Interviewer: One tryptophan stands out in this site: a broad, greasy ring on a target strand, with a proline close by in the next loop. The target is coactosin-like protein from Neoptera, a large group of winged insects, and the binder is a 65-residue minibinder. Here are the two chains we start from.

Target sequence: MALPTSLDKEAIREAYEDIRSNLTDNEWAVFKFDGLKIVCAAKGLGFDEFCAEFADNERAFGYIRIQMGDEMSKRSKFLFLTWIGPEVGVMQRAKMSTDKSIIKDVINE
Starting binder: DDEEEIKEFFKIALKKAKKLKKVSDLDIEVQENGEPIFTLRYKKGEWYAYFKDKDGKLRIYKLNQ

Folding the sequences together gives this model.
């Protein structure tokens, strides 16, 4: 049995809604593990800054708005990323698919 | 028209995904209204694309470099 994952549910939902509904200027949010707890670790602008959040020794989830089109007909879709860094160990790597389902259930509530 | 939009977002998503790729496992769902339209996955040195067809069946395509 894997150890139970917990979440900062309110912060995660708040960050998700911020990005999805464009409530602030933020374009992305990154969620990381503080021990067994998933927390909102960062929010921000810019794709390069987003990429910088995904470290080789970490597991993380990312949520980012992407856009296509011109000033008069912009269209948006969203990326939900699951990142497992190359230095992450076997036990944490094996847990990630279950943890993905857990955070997606919280976001979709 | 929807097919053309999906094709364009696929190109954008794949380009962004490759910038993130290292020696790692990466899964990217491209979502609309909270639901995945398609998924890009990097695993064991290969890229895969996952689409649902009109019947709801999951189709898996291996992408070439």
């Amino acid at each position: 049995m894997a150890l139970p994952t917990s979440l900062d549910k309110e912060a995660i939902r708040e960050a998700y809604e911020d990005i999805r509904s464009n409530l602030t200027d933020n374009e992305w949010a990154v969620f990381k593990f503080d021990g067994l707890k998933i927390v909102c670790a960062a929010k921000g602008l810019g794709f390069d800054e987003f990429c910088a959040e995904f470290a080789d020794n970490e597991r993380a989830f990312g949520y980012i708005r992407i856009q296509m089109g011109d000033e008069m007909s912009k269209r948006s879709k969203f990326l939900f990323l699951t990142w497992i860094g190359p230095e992450v160990g076997v036990m944490q790597r094996a847990k990630m698919s279950t943890d993905k389902s857990i955070i997606k259930d919280v976001i979709n509530e | 028209d929807d097919e053309e939009e999906i094709k364009e977002f696929f190109k954008i998503a794949l380009k962004k995904a490759k910038k993130l790729k290292k020696v790692s496992d990466l899964d990217i769902e491209v979502q609309e209204n909270g639901e995945p339209i398609f998924t890009l996955r990097y695993k064991k040195g290969e890229w895969y694309a996952y689409f649902k067809d009109k019947d709801g069946k999951l189709r898996i395509y291996k992408l070439n470099q």

Where does that tryptophan sit, and what surrounds it?

Designer: It is W83 of the target, near the end of the strand running from K77 to I84. The binder's first strand, D25 to E32, pairs with that strand backbone to backbone. Its first helix lies over F47, C51, I66 and M68. Positive target residues, R75, K77, R93, K100 and K104, ring the greasy middle, and the binder meets them with acids. All of these structures and binding effects are computed, not measured, and they may be wrong.

Interviewer: Start on the helix, with K19->A. What is at stake?

Designer: Binder K19 lies against target F47 and forms a salt bridge with D48. In the mutant, computed binding goes down, so the starting design stays the reference. A19 has no lasting contact with the target. Probably the short, uncharged side chain can replace neither the reach nor the charge of lysine.

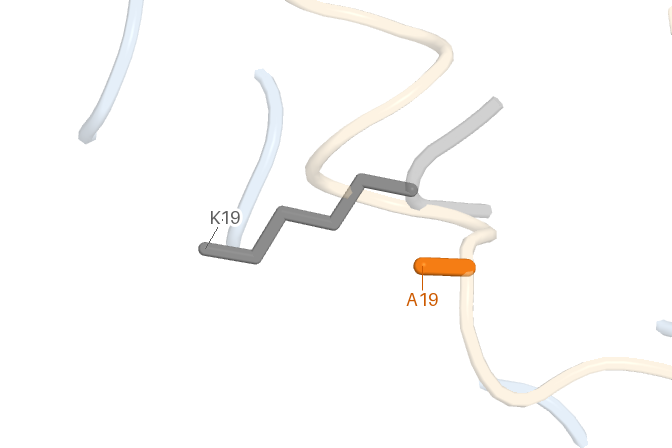
K19->A, with the old side chain in gray and the new one in orange; target residues are blue in these close-ups, but none is near enough to be drawn here. The close-ups each come from a single predicted structure, whose polar contacts are dashed; a bond that most other predictions lack is treated as absent in the text.

Interviewer: The next mutant has two mutations, L20->I on the helix and I37->P on the second strand.

Designer: L20 touches C51 and F54 of the target, and I37 touches K77. Computed binding goes down sharply, and the reference is unchanged. The model gives no trustworthy placement for either new residue, so the contacts can't explain the drop, and the pair can't tell us which mutation matters.

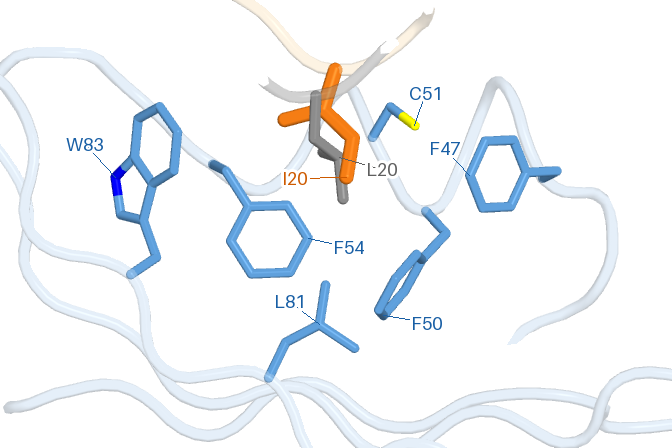
L20->I, with target residues including F47, C51, F54 and W83.

Interviewer: Now Q31->I, on the pairing strand.

Designer: The backbone of Q31 hydrogen-bonds to target F78. With isoleucine there, computed binding goes down, and the reference stays. Yet I31 keeps that bond and also rests against F78, so position 31 itself doesn't explain the loss. Elsewhere, binder R41 comes close to target K100, and two positive charges side by side may cost something.

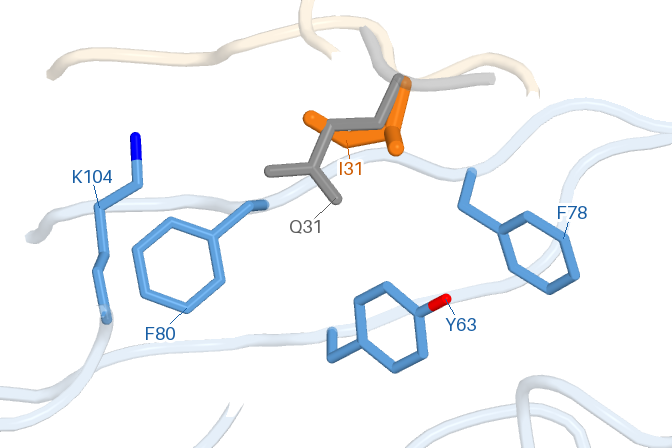
Q31->I, with target residues Y63, F78, F80 and K104.

Interviewer: Back to the helix for E8->I. An acid becomes a greasy residue.

Designer: E8 leans on M68 of the target. Computed binding hardly moves, and the mutation isn't carried forward. I8 leans on M68 too, which may be why so little changes.

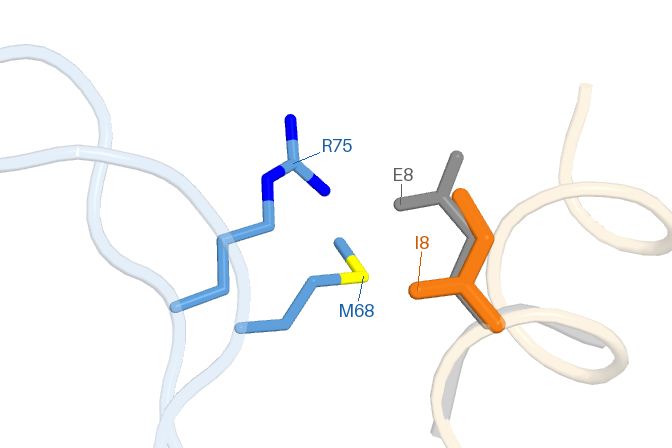
E8->I, with target residues M68 and R75.

Interviewer: And E5->L, one helical turn earlier?

Designer: E5 bridges to both R75 and K77 and lies along K77. Computed binding goes down, so the reference keeps E5. L5 only rests against R75. The likely reason is charge: leucine cannot answer two positive residues. The loop also shifts, with S24 leaving W83 for P86 while V23 moves onto W83.

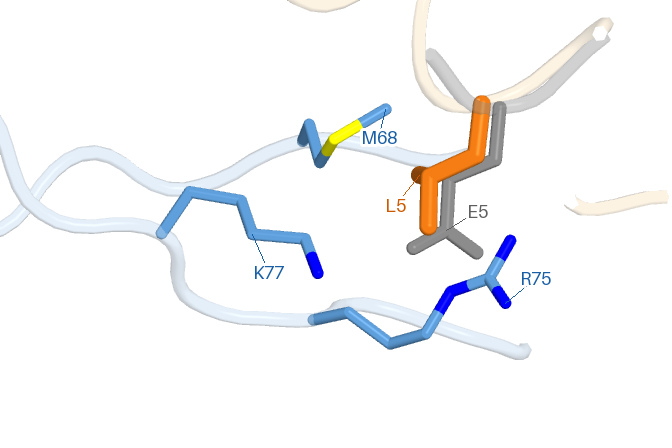
E5->L, with target residues M68, R75 and K77.

Interviewer: Another double: I28->L on the strand with N33->Q in the loop after it.

Designer: I28 sits against L79 and L81; N33 is only loosely near R20 of the target. Computed binding goes down, and neither mutation is kept. Both new residues meet the same neighbors as before. D25 loses its packing against I84, and R41 again nears K100, but L20 gains F47 and L81. The contacts give no clear reason, and the two mutations can't be separated.

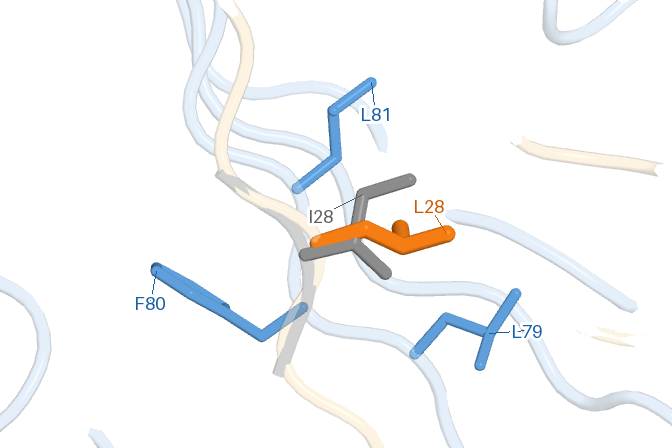
I28->L, with target residues L79, F80 and L81.

Interviewer: At the end of the same strand, E32->Y gives up an acid that faces a lysine.

Designer: Yes, E32 has a salt bridge with K77. Computed binding goes up, and the mutant with Y32 becomes the reference. Y32 covers both R75 and K77, probably because a broad aromatic ring can lie along their long side chains. Nearby, D2 now bridges to R75, N33 rests on R75, and E5 trades its bridge to R75 for a hydrogen bond to S73.

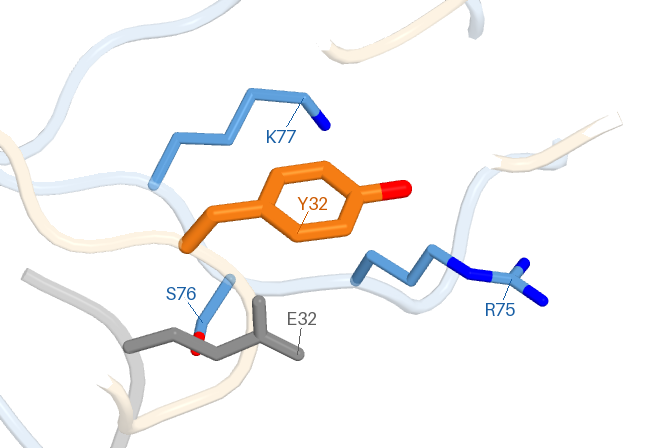
E32->Y, with target residues R75, S76 and K77.

Interviewer: With Y32 in place, Q31->I comes round again.

Designer: In this reference Q31 keeps its backbone bond to F78 and also touches that ring. Computed binding goes down sharply, and Q31 stays. I31 makes the same contacts, so the change shows up around it: Y32 and D2 both lose R75, while E5 gives up S73 and, with E8, bridges to R75. Disturbing that arrangement may be the cost, though the contacts don't say why isoleucine would do it.

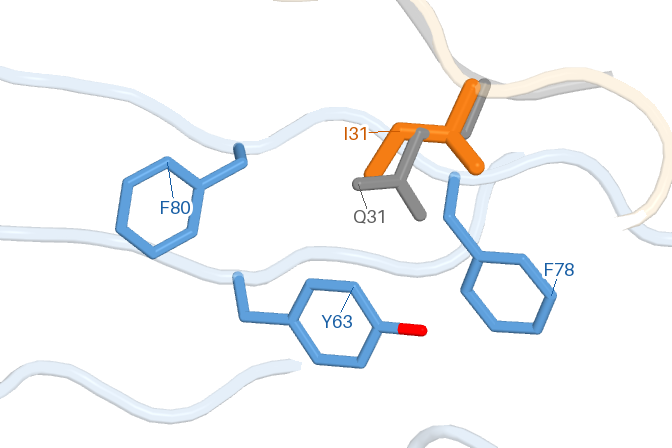
Q31->I beside Y32, with target residues Y63, F78 and F80.

Interviewer: L20->I returns too, this time without the proline.

Designer: L20 still touches C51 and F54. Computed binding goes up, and I20 joins Y32 in the reference. I20 settles against F47 and W83 instead, so the branched side chain perhaps suits that pair of rings better. It also casts suspicion on I37->P in the earlier double, although that mutant lacked Y32, so the comparison isn't clean.

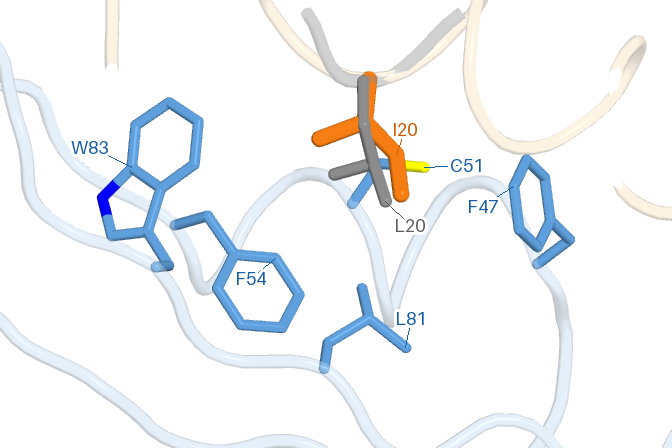
L20->I, with target residues including F47, C51, F54 and W83.

Interviewer: Next, K22->R in the loop together with Q31->I.

Designer: K22 has no steady contact in this reference; Q31 has its usual bond and packing at F78. Computed binding goes down sharply, and both mutations are dropped. R22 finds no steady partner either, and I31 repeats the contacts of Q31. Again Y32 and D2 let go of R75, and E5 swaps S73 for R75. E29 gains contacts with F80 and K100, evidently without making up the loss. The pair can't assign blame.

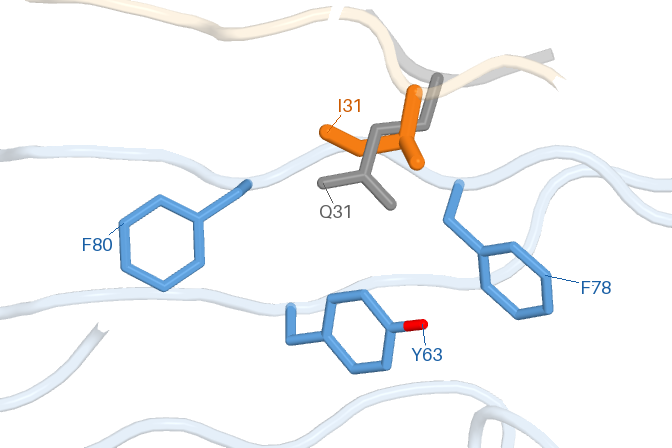
Q31->I, from the mutant that also has K22->R, with target residues Y63, F78 and F80.

Interviewer: That brings us to the tryptophan's neighbor in the binder, S24. Take S24->A.

Designer: S24 nestles among W83, G85 and P86, and its side chain hydrogen-bonds to the backbone of I84. Computed binding goes down, and serine stays. A24 keeps only W83. Alanine has no hydroxyl, so the lost hydrogen bond is a likely part of the cost.

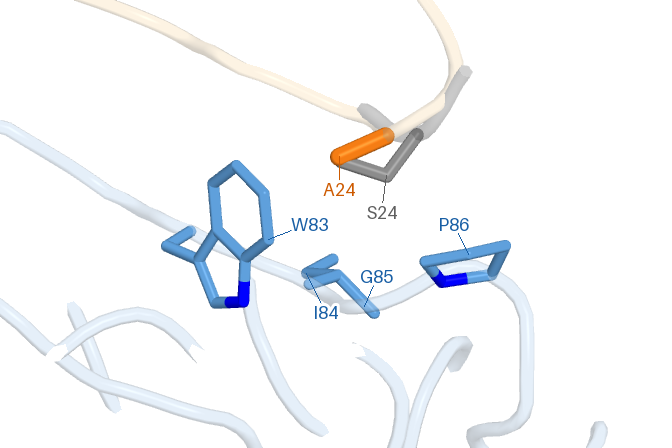
S24->A, with target residues W83, I84, G85 and P86.

Interviewer: And S24->M, which is long and greasy?

Designer: It gives up the same contacts, and computed binding goes down sharply. The reference holds. M24 has no steady contact with the target, not even W83. Like alanine, it can't make serine's hydrogen bond, and it is probably too bulky for the spot as well.

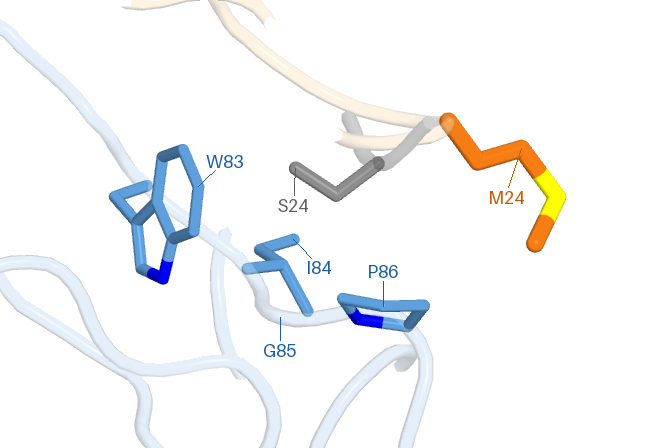
S24->M, with target residues W83, I84, G85 and P86.

Interviewer: F9->W swaps one aromatic for a larger one in the middle of the helix.

Designer: F9 reaches I66, M68, K77 and L79. Computed binding goes down sharply, so F9 remains. W9 keeps M68 and K77 but misses I66 and L79, and around it D2 loses R75 while E5 loses S73. The larger ring system probably doesn't fit where phenylalanine does.

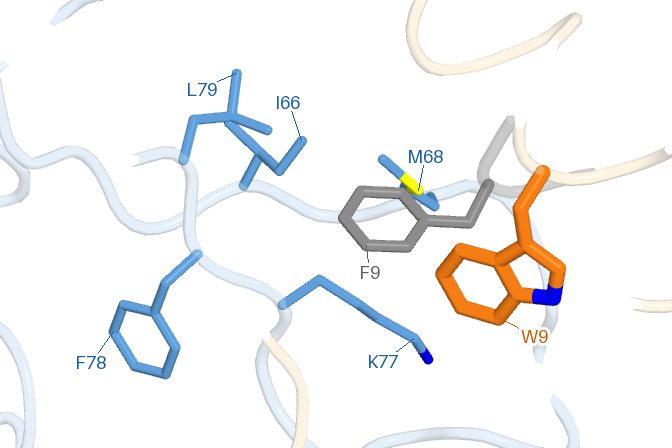
F9->W, with target residues including I66, M68, K77 and L79.

Interviewer: On the strand, L26->K puts a charge near W83.

Designer: L26 lies against L81 and W83. Computed binding goes down sharply, and the mutation is rejected. K26 still touches both, but D25 loses its backbone bond to I84, and F9 loses L79. A likely reason is that a charged group sits poorly against greasy neighbors.

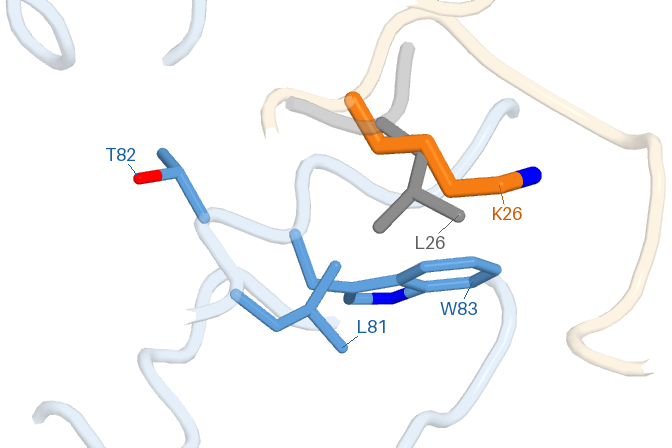
L26->K, with target residues L81, T82 and W83.

Interviewer: E5->P revisits a position we have seen.

Designer: E5 now bonds to S73, bridges to K77 and lies along R75 and K77. Computed binding goes down sharply, and E5 stays. P5 has only a loose brush with M68. As with leucine, the missing negative charge is a likely cause.

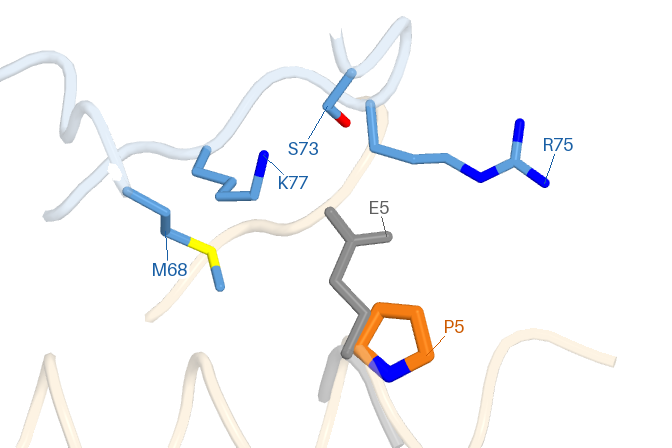
E5->P, with target residues M68, S73, R75 and K77.

Interviewer: And L26->A, greasy still, but small?

Designer: The contacts at risk are again L81 and W83. Computed binding goes down sharply, and L26 is kept. The model can't place the mutant reliably, so there are no new contacts to read. Alanine may simply offer too little greasy surface.

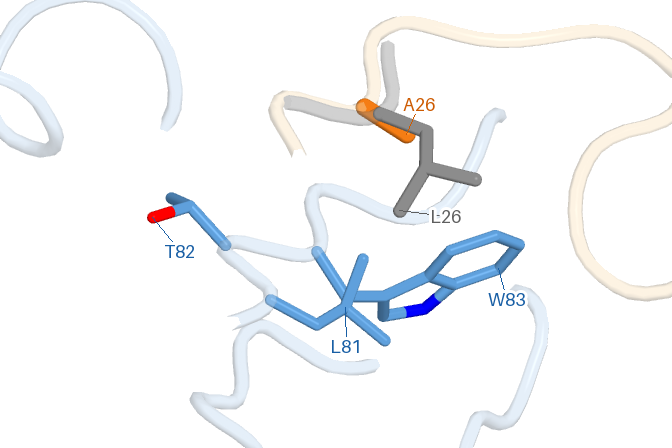
L26->A, with target residues L81, T82 and W83.

Interviewer: One more double: V23->N in the loop, with Q31->I.

Designer: V23 rests on P86, and Q31 has its bond and packing at F78. Computed binding goes up, so N23 and I31 both join Y32 and I20 in the reference. N23 is only loosely near P86, and I31 contacts F78 just as glutamine does. Elsewhere, I20 reaches F50, and the side chain of K22 hydrogen-bonds to the backbone of F54. E5 also comes near D70, a like charge. Those gains may help, but neither mutation can claim the credit: V23->N is never tried alone.

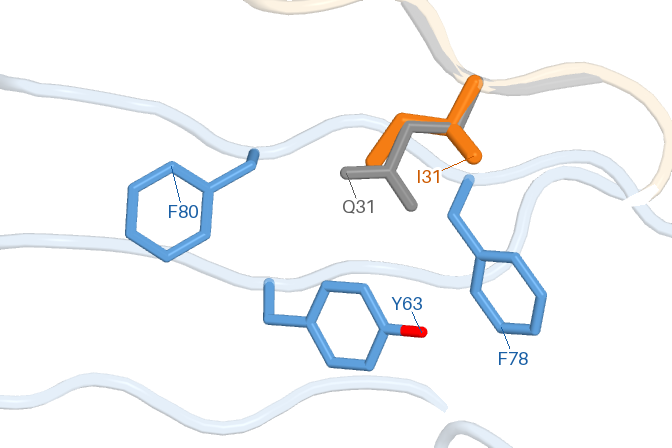
Q31->I, from the mutant that also has V23->N, with target residues Y63, F78 and F80.

Interviewer: Then K22->R, by itself.

Designer: K22 now bonds to the backbone of F54, bridges to D56 and touches W83. Computed binding hardly moves, and lysine stays. R22 makes all the same contacts, which fits one positive side chain standing in for another.

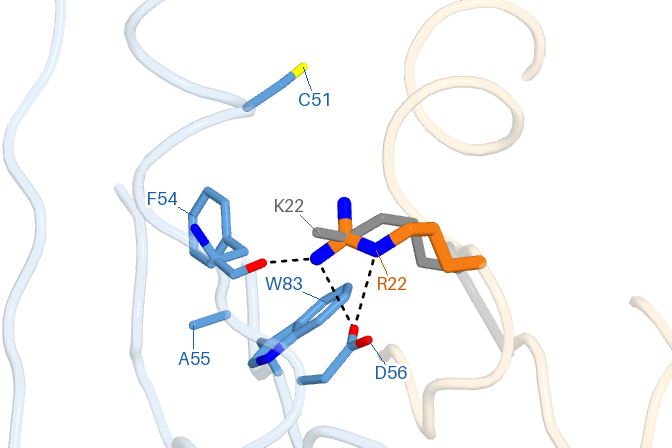
K22->R, with target residues including F54, D56 and W83.

Interviewer: So which design comes out on top?

Designer: The reference with E32->Y, L20->I, V23->N and Q31->I. Its computed binding is far above the starting design's.

Best design: DDEEEIKEFFKIALKKAKKIKKNSDLDIEVIYNGEPIFTLRYKKGEWYAYFKDKDGKLRIYKLNQ

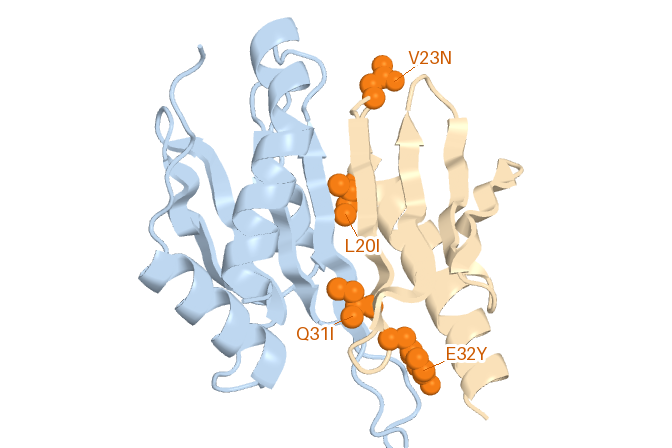
The whole complex, with the target in pale blue, the binder in pale orange, and the side chains that differ from the start as orange spheres.

Interviewer: What does this target want from a binder, then?

Designer: The predictions favor a greasy center with a charged rim. At 26, keep leucine against L81 and W83; both a charged and a small replacement cost a lot. At 9, phenylalanine suits the pocket by I66, M68 and L79 better than tryptophan. At 20, isoleucine is favored over leucine once Y32 is present.

On the rim, position 5 wants an acid for K77 and its neighbors, and 19 wants lysine near F47 and D48. At 32, an aromatic ring over R75 and K77 beats a single acid. Position 24 wants a small side chain that can hydrogen-bond, so serine, not alanine and certainly not methionine. Positions 8 and 22 are tolerant: isoleucine does as well as glutamate at 8, and arginine as well as lysine at 22.

Some doubt remains. Isoleucine at 31 is favored only in company with N23, and it does badly in every mutant without it. Proline at 37 and the pair L28 with Q33 look unwise, but neither case is isolated. Above all, avoid trading away the acids that face the positive rim, unless the replacement covers those residues as Y32 does.